# Side-chain edits in a minibinder against a halobacterial PIN domain protein

The binder covers a patch of aromatic side chains, two phenylalanines and two tyrosines at its center, on a PIN domain-containing protein from Halobacteria. Loops and a helix form most of this surface, and aspartates and lysines line its edges.

Target sequence: MAEFRRAGDERVNVFVVDDVHLFKHFFDDDEVFDRLKQYYNNHQYRFEVPANEFEELREFLEEHGYGLVDVDVTEEFVVVVKKYTDHPDNIFKESVVQRTINGYNCFLMTDQSAVENAVQQGAIRLTQTDLANPF

Starting binder, 64 residues: MRHMKMTKEEFDKRLEKAREQVKKQPDHEKFRELLAIMEQAKKEGKTSVDVDDDLANLIMIFAR

Backbone model:
């Protein structure tokens, strides 16, 4: 019943990077995985959906109890770590995409809990730096 | 961490798929990690594994 899943709706943050909709999530639903598997990048461990296919996919996922949240202010999800220093535990798997710029490794984190975990372990919020948003 | 329970048939099928992926992509560390986890579970007589979400997605996508 779609209404039961909506009452307990699972939220998934979606980030647009280079015109591709990116998200990381484990979908505990075989029908959902069957629809999504074509979009999975098994080297970056994320779903990558072209812009022209995303709205149809959003409608499908919402019917199955997954609320997609378009992240408008991506810089609030970015942390940075100085290159060649110790990195927070799980920062790669809790990030959706990574880029290196100006001696920093930059991580776009999947949610604010992931941001807080990284900051507690020494990562720096992008918004507290002079760095441009690399995403 | 995610505890994935499988029937014996599902486990055996997915283990064979993991073996195939390691042969196709011998340098892919996550498929090698998945194989090692599943081989250990088989050795212990189990049809369940404890994996992170990245490995769980690999199981769901490659073993259907």

The binder's third helix makes most of the contacts, lying across target Phe26, Phe33, Tyr40 and Tyr45. At one end, binder Asp52 and Asp54 pair with target Lys93 and Lys24, respectively. At the other, binder Arg64 pairs with target Asp30 and Asp34.

All structures are predicted, and designs are ranked by a computational score, not by experiment. Each trial edits the best design so far and is compared with it. Below, target residues are marked as such, and all others belong to the binder.

## 1. His28 to threonine and Met60 to lysine

His28, in a loop, hydrogen-bonded to the backbone of target Asn42 and packed on target Tyr45. Met60, in the third helix, lay against target Phe26 and Phe33.

Thr28 made no steady contact. Lys60 kept the aromatic packing, adding a hydrogen bond to the backbone of target Asp28 and a salt bridge to target Asp30. The design ranked worse. Losing the histidine's contacts may have outweighed these additions, although the pair does not separate the two effects.

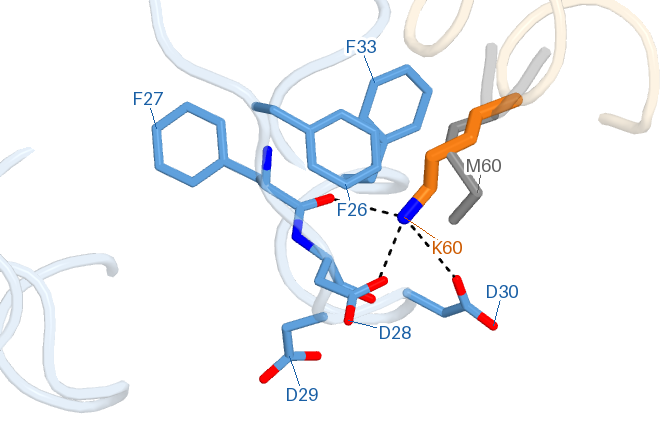
Met60 to lysine; in all close-ups the old side chain is gray, the new one orange and target residues blue. Throughout, dashed lines are the polar contacts of just the one model drawn; the text goes by what most predictions agree on, which may be fewer bonds.

## 2. Asn57 to methionine

Asn57, in the third helix, hydrogen-bonded to the backbone of target His25 while packing on target Phe33 and Tyr40. With methionine there, the binder had no confident pose, and it ranked worse. Methionine is longer, more flexible and lacks the amide, so it probably fits less well where the helix approaches the target backbone.

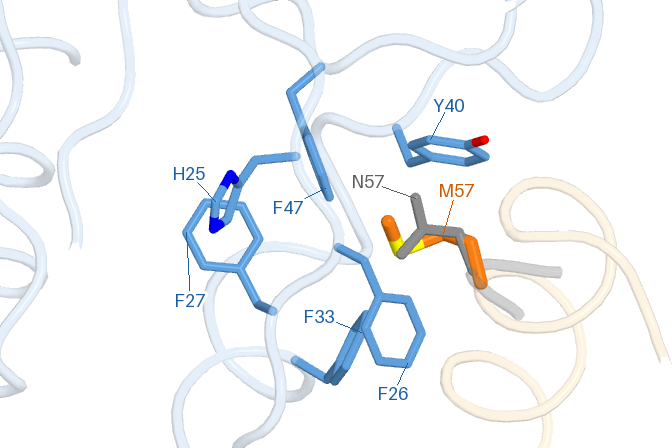
Asn57 to methionine, with target His25, Phe26, Phe27, Phe33, Tyr40 and Phe47.

## 3. Lys30 and Asn57 to valine

Lys30, in the second helix, rested on target Tyr45, and Asn57 reached the backbone of target His25. The double valine variant gave no confident pose and ranked far worse. Valine cannot supply the side-chain hydrogen bond, and its branching near the backbone is unfavorable in helices, so either substitution could have contributed.

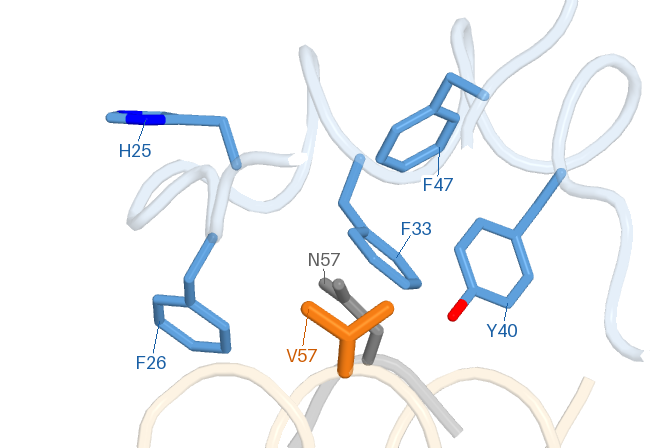
Asn57 to valine, with target His25, Phe26, Phe33, Tyr40 and Phe47.

## 4. Lys30 to arginine and Asn57 to glutamate

These edits kept a positive charge at the position touching target Tyr45 and put a negative one where Asn57 met target His25, Phe33 and Tyr40. No confident pose emerged, and the design ranked far worse. Burying a carboxylate among aromatic rings is a plausible cost, though an effect of the arginine cannot be excluded.

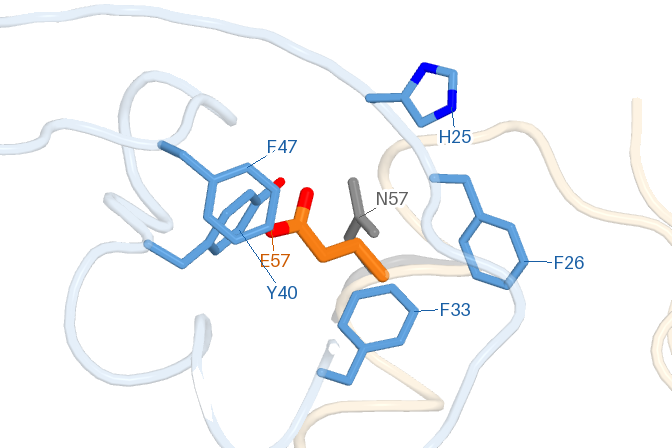
Asn57 to glutamate, with the variant laid onto the earlier design's pose.

## 5. Arg2 to methionine and Met60 to isoleucine

Arg2, in the first strand, packed on target Phe26, and Met60 spanned target Phe26 and Phe33. The variant could not be placed confidently and ranked far worse. Both edits alter the packing around the same ring, and the stiffer, branched isoleucine may fail to follow a surface that methionine can bend along.

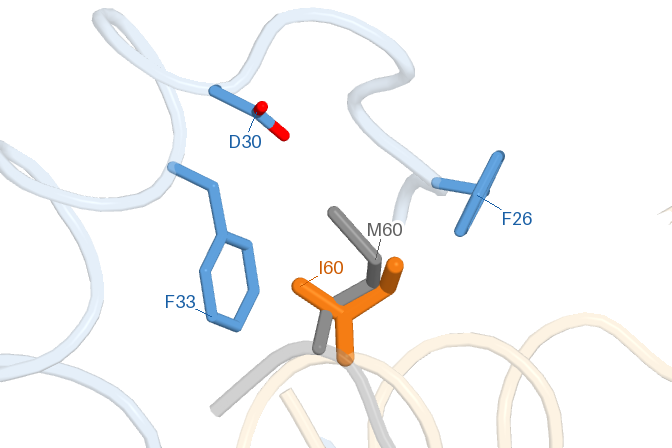
Met60 to isoleucine, with target Phe26, Asp30 and Phe33.

## 6. Lys24 to glutamate

The binder's Lys24, in the first helix, had no steady contact with the target. Glutamate made none either, although the salt bridge between Arg64 and target Asp30 disappeared elsewhere. The design ranked about the same and was not kept. This position probably lies too far from the interface for its charge to matter much.

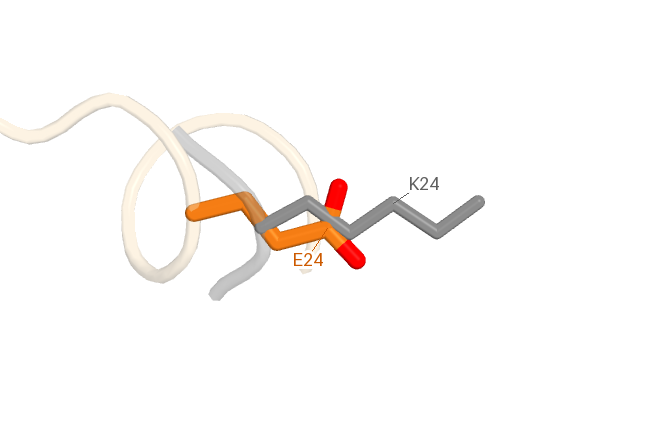
Binder Lys24 to glutamate, with no target residue close enough to draw.

## 7. Leu58 to threonine and Ile61 to glutamine

In the third helix, Leu58 only grazed target Tyr40, Asn42 and Tyr45, whereas Ile61 packed against target Phe33, Lys37 and Tyr40. The substitutions left no confident pose, and the design ranked far worse. Two polar side chains likely eroded the hydrophobic face that this helix presents to the aromatic patch.

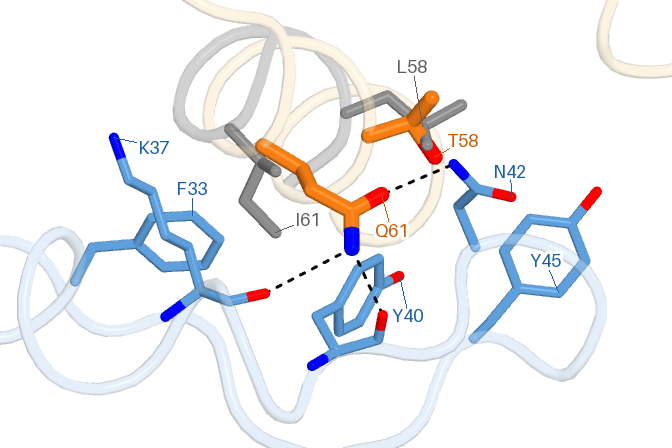
Ile61 to glutamine and Leu58 to threonine, with target Phe33, Lys37, Tyr40, Asn42 and Tyr45.

## 8. Asp54 to glutamate and Asn57 to tyrosine

Asp54 formed a salt bridge with target Lys24 and packed on target Tyr45, one helical turn from the hydrogen bond between Asn57 and target His25. With both side chains enlarged, there was no confident pose, and the design ranked far worse. The added bulk may keep the helix from seating against the target.

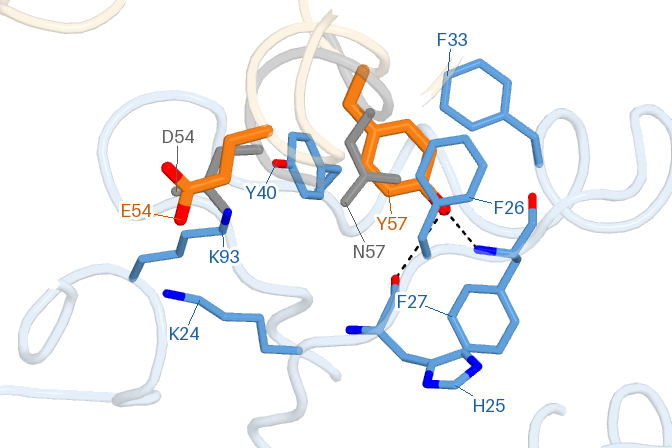
Asn57 to tyrosine and Asp54 to glutamate, with nearby target residues.

## 9. Lys5 to glutamate and Phe62 to tyrosine

Lys5, in the first strand, made no steady contact, and Phe62, late in the third helix, packed on target Asn42. Glu5 also stayed clear of the target, while Tyr62 packed on both target Tyr40 and Asn42. Arg64 lost its salt bridge to target Asp30.

The design ranked far better and became the running best. Tyrosine keeps the ring and adds a hydroxyl suited to a partly polar edge, which may explain the rise. The charge reversal at position 5 could also have contributed.

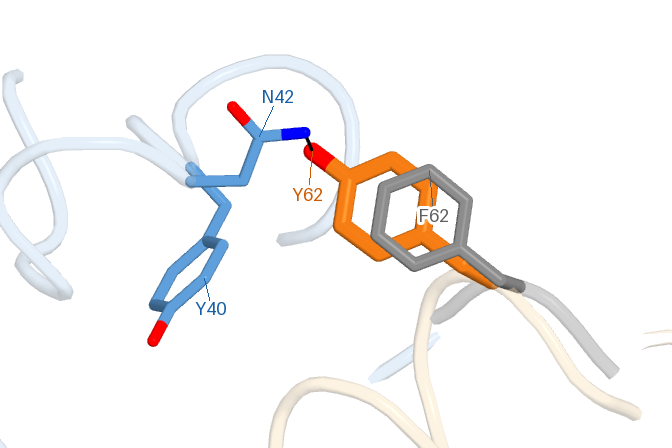
Phe62 to tyrosine, with target Tyr40 and Asn42.

## 10. Arg2 to methionine and Ala56 to arginine

Arg2 and the third helix's Ala56 both touched target Phe26. After the edits, Arg56 still packed on that ring, but Met2 had no steady contact. The design ranked far worse. The cause could be the lost strand contact, the difficulty of fitting a long charged side chain into an alanine's space, or both.

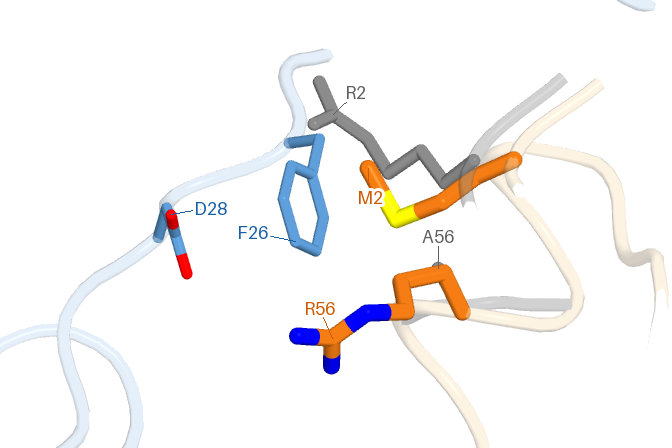
Ala56 to arginine and Arg2 to methionine, with target Phe26 and Asp28.

## 11. His28 to threonine

His28, which bonded to the backbone of target Asn42 and leaned on target Tyr45, was now changed alone. Thr28 barely reached target Asn42 and His43, while Gln25 picked up a hydrogen bond to target Asn42. The design ranked worse. Threonine appears too short to stand in for the imidazole ring, and the new bond evidently did not compensate.

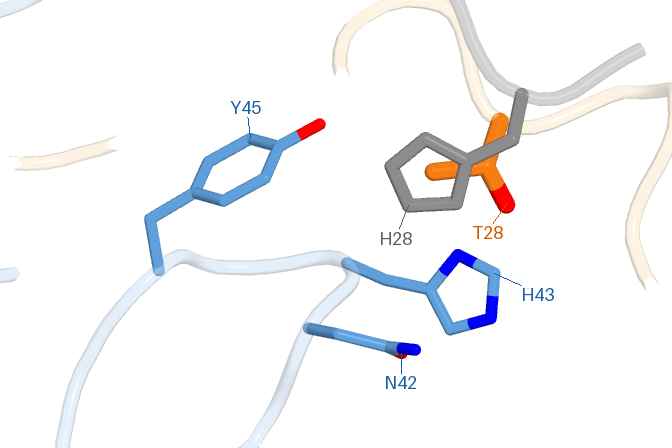
His28 to threonine, with target Asn42, His43 and Tyr45.

## 12. Arg2 to tryptophan and Asp54 to glutamate

Arg2 lay on target Phe26, and Asp54 engaged target Lys24 and Tyr45. Trp2 covered both target Phe26 and Arg6. Glu54 stayed on target Tyr45 but lost the salt bridge. The design ranked far worse. An extra methylene may carry the carboxylate past its lysine partner, although the bulky tryptophan could bring its own penalty.

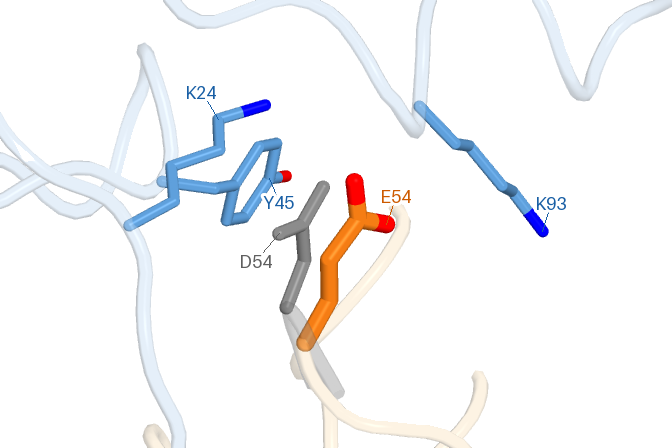
Asp54 to glutamate, with target Lys24, Tyr45 and Lys93.

## 13. Met6 to tyrosine and Gln25 to glutamate

Of these two loop residues, Met6 had no steady contact and Gln25 barely touched target Asn42. Tyr6 remained off the interface, and Glu25 brushed target Asn42 and His43. Elsewhere, Met4 came to pack on target Phe26, and Arg64 regained its salt bridge to target Asp30.

The design ranked better and was carried forward. The edited residues' own contacts do not explain this, so the effect may be indirect, through a small adjustment of the fold or pose.

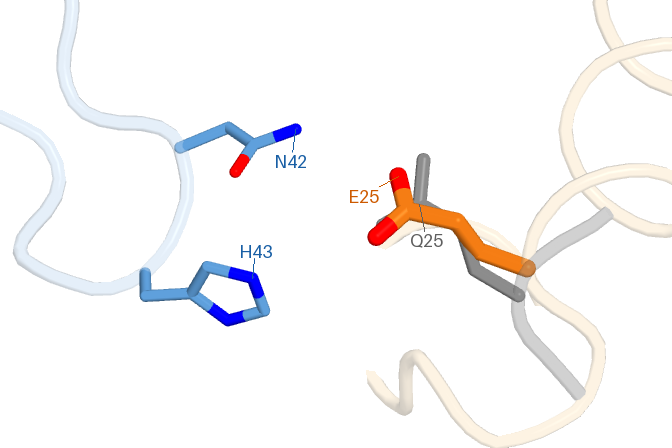
Gln25 to glutamate, with target Asn42 and His43.

## 14. Lys30 to phenylalanine and Arg64 to methionine

Lys30 packed on target Tyr45, near the like charge of target Lys93, and the terminal Arg64 paired with target Asp30 and Asp34. Phe30 retained the tyrosine contact, but Met64 made no steady contact. Met4 also left target Phe26, and Ile61 lost a contact it had acquired with target Phe47.

The design ranked far worse. A neutral methionine cannot pair with the target's aspartates, a likely cost, though the phenylalanine's share is unknown.

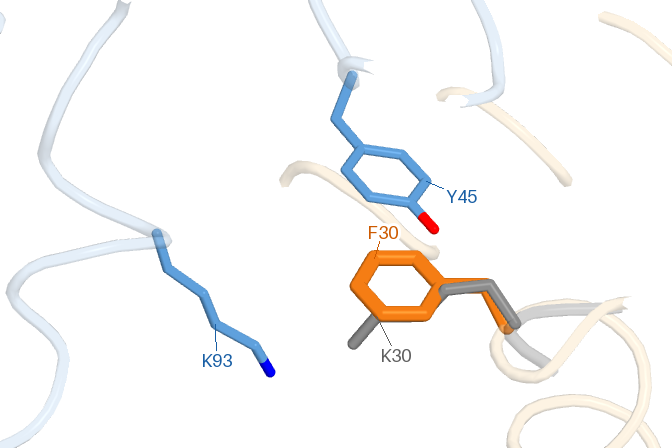
Lys30 to phenylalanine, with target Tyr45 and Lys93.

## 15. Asp27 to glutamate

Asp27 sits in the loop next to His28 and had no steady target contact. Neither did Glu27, and the salt bridge from Arg64 to target Asp30 again dropped out. The design ranked about the same, leaving the running best in place. Keeping the charge at a position outside the interface probably changes little.

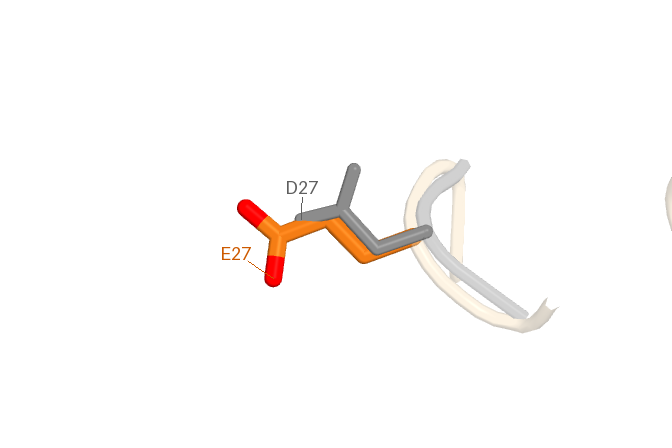
Asp27 to glutamate, with no target residue close enough to draw.

## 16. Asp53 to leucine and Asn57 to tyrosine

Asp53, early in the third helix, packed on target Phe26. Asn57 bonded to the backbone of target His25 amid target Phe26, Phe33 and Tyr40. Leu53 kept its predecessor's contact. Tyr57 extended the packing to target Lys24, His25 and Phe47 and bonded to the backbones of target His25 and Phe26, while His28 came off target Tyr45.

The design ranked far worse, which the broader contacts do not explain. Accommodating the large ring may strain the interface, or the helix may miss a stabilizing aspartate at its start.

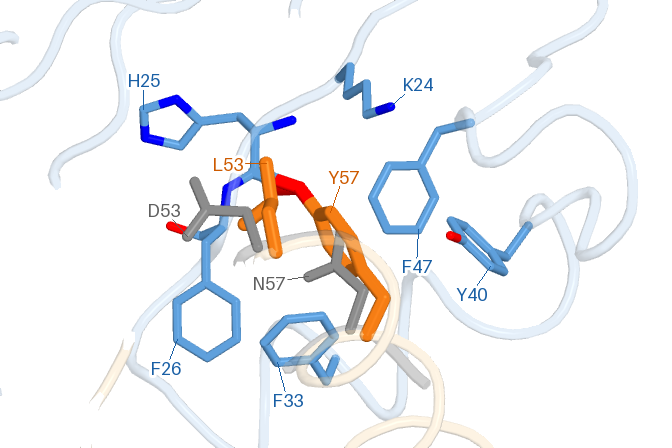
Asn57 to tyrosine and Asp53 to leucine, with nearby target residues.

## 17. Leu58 to serine and Ile61 to valine

Leu58 lightly touched target Tyr40, Asn42 and Tyr45, and Ile61 packed on target Phe33, Lys37, Tyr40 and Phe47. Ser58 had no steady contact, Val61 fell short of target Phe47, and His28 lost its packing on target Tyr45. The design ranked far worse. The smaller side chains probably underfill the interface, and both are poorer helix formers than those they replaced.

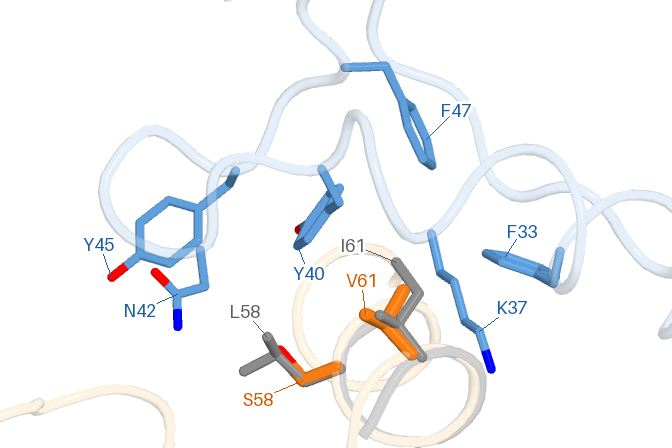
Ile61 to valine and Leu58 to serine, with nearby target residues.

## 18. Lys30 to tryptophan and Asn57 to isoleucine

Lys30 lay on target Tyr45 near target Lys93, and Asn57 held its bond to target His25. Trp30 packed on target Tyr45, Phe92 and Lys93. Ile57 kept the packing on target Phe26, Phe33 and Tyr40 without the hydrogen bond. Glu25 gained hydrogen bonds to target Asn42 and His43, and Asp54 left target Tyr45.

The design ranked about the same and was not kept. Gains and losses may have canceled, which suggests that the hydrogen bond at position 57 is replaceable in some settings.

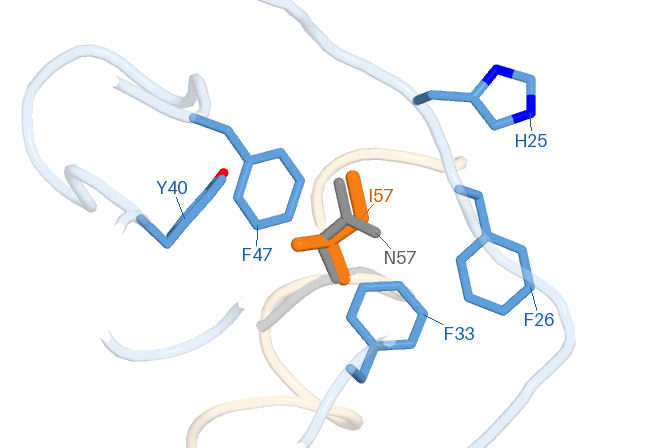
Asn57 to isoleucine, with target His25, Phe26, Phe33, Tyr40 and Phe47.

## 19. Lys30 to glycine

This edit removed the side chain that packed on target Tyr45 and held a positive charge near target Lys93. Gly30 barely touched the tyrosine. Leu58 now packed on that ring while His28 no longer did, and Asp54 added a salt bridge to target Lys93.

The design ranked better. Removing the lysine plausibly relieved charge repulsion and freed target Lys93 to pair with Asp54. Since the other neutral replacements came with second edits, the roles of charge and size remain unresolved.

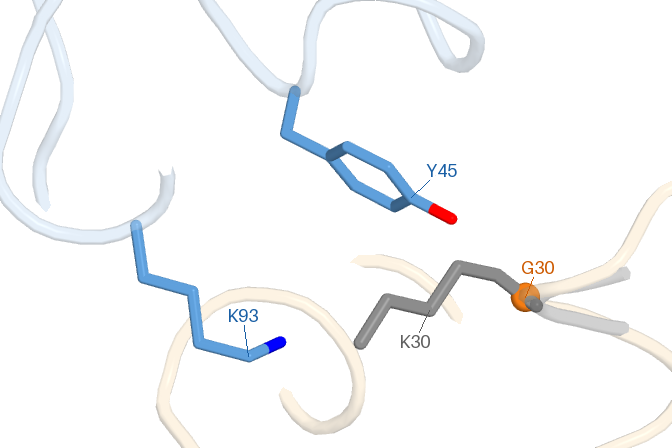
Lys30 to glycine, with target Tyr45 and Lys93.

## The final design and what the target favors

The design from trial 19 was the best overall, ranking far better than the start with a confidently predicted interface. It carries Glu5, Tyr6, Glu25, Gly30 and Tyr62.

Final binder: MRHMEYTKEEFDKRLEKAREQVKKEPDHEGFRELLAIMEQAKKEGKTSVDVDDDLANLIMIYAR

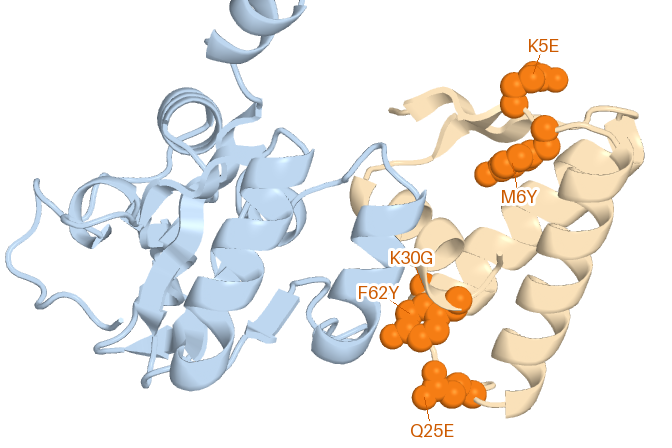
The final complex, with the target pale blue, the binder pale orange and side chains that differ from the start as orange spheres.

The predictions favor a helix with a closely fitted hydrophobic face. Ala56 and Met60 cover target Phe26 with help from Arg2, Met4 and Asp53. Leu58 meets target Tyr45, and Ile61 reaches target Phe33, Tyr40 and Phe47. Within this face, position 57 suits a compact asparagine that bonds to the target backbone, although isoleucine was tolerated alongside Trp30.

Around the edge, the predictions favor complementary charges and polar rings: Asp52 and Asp54 toward the target's lysines, Arg64 toward its aspartates, and His28 and Tyr62 beside target Asn42. At position 30, glycine is preferred to lysine.

Single edits argue against threonine at 28 and methionine at 57. Paired edits, less conclusively, argue against smaller or polar residues at 58 and 61, valine, glutamate or tyrosine at 57, a longer acid at 54, and replacing the arginine at 2 or 64.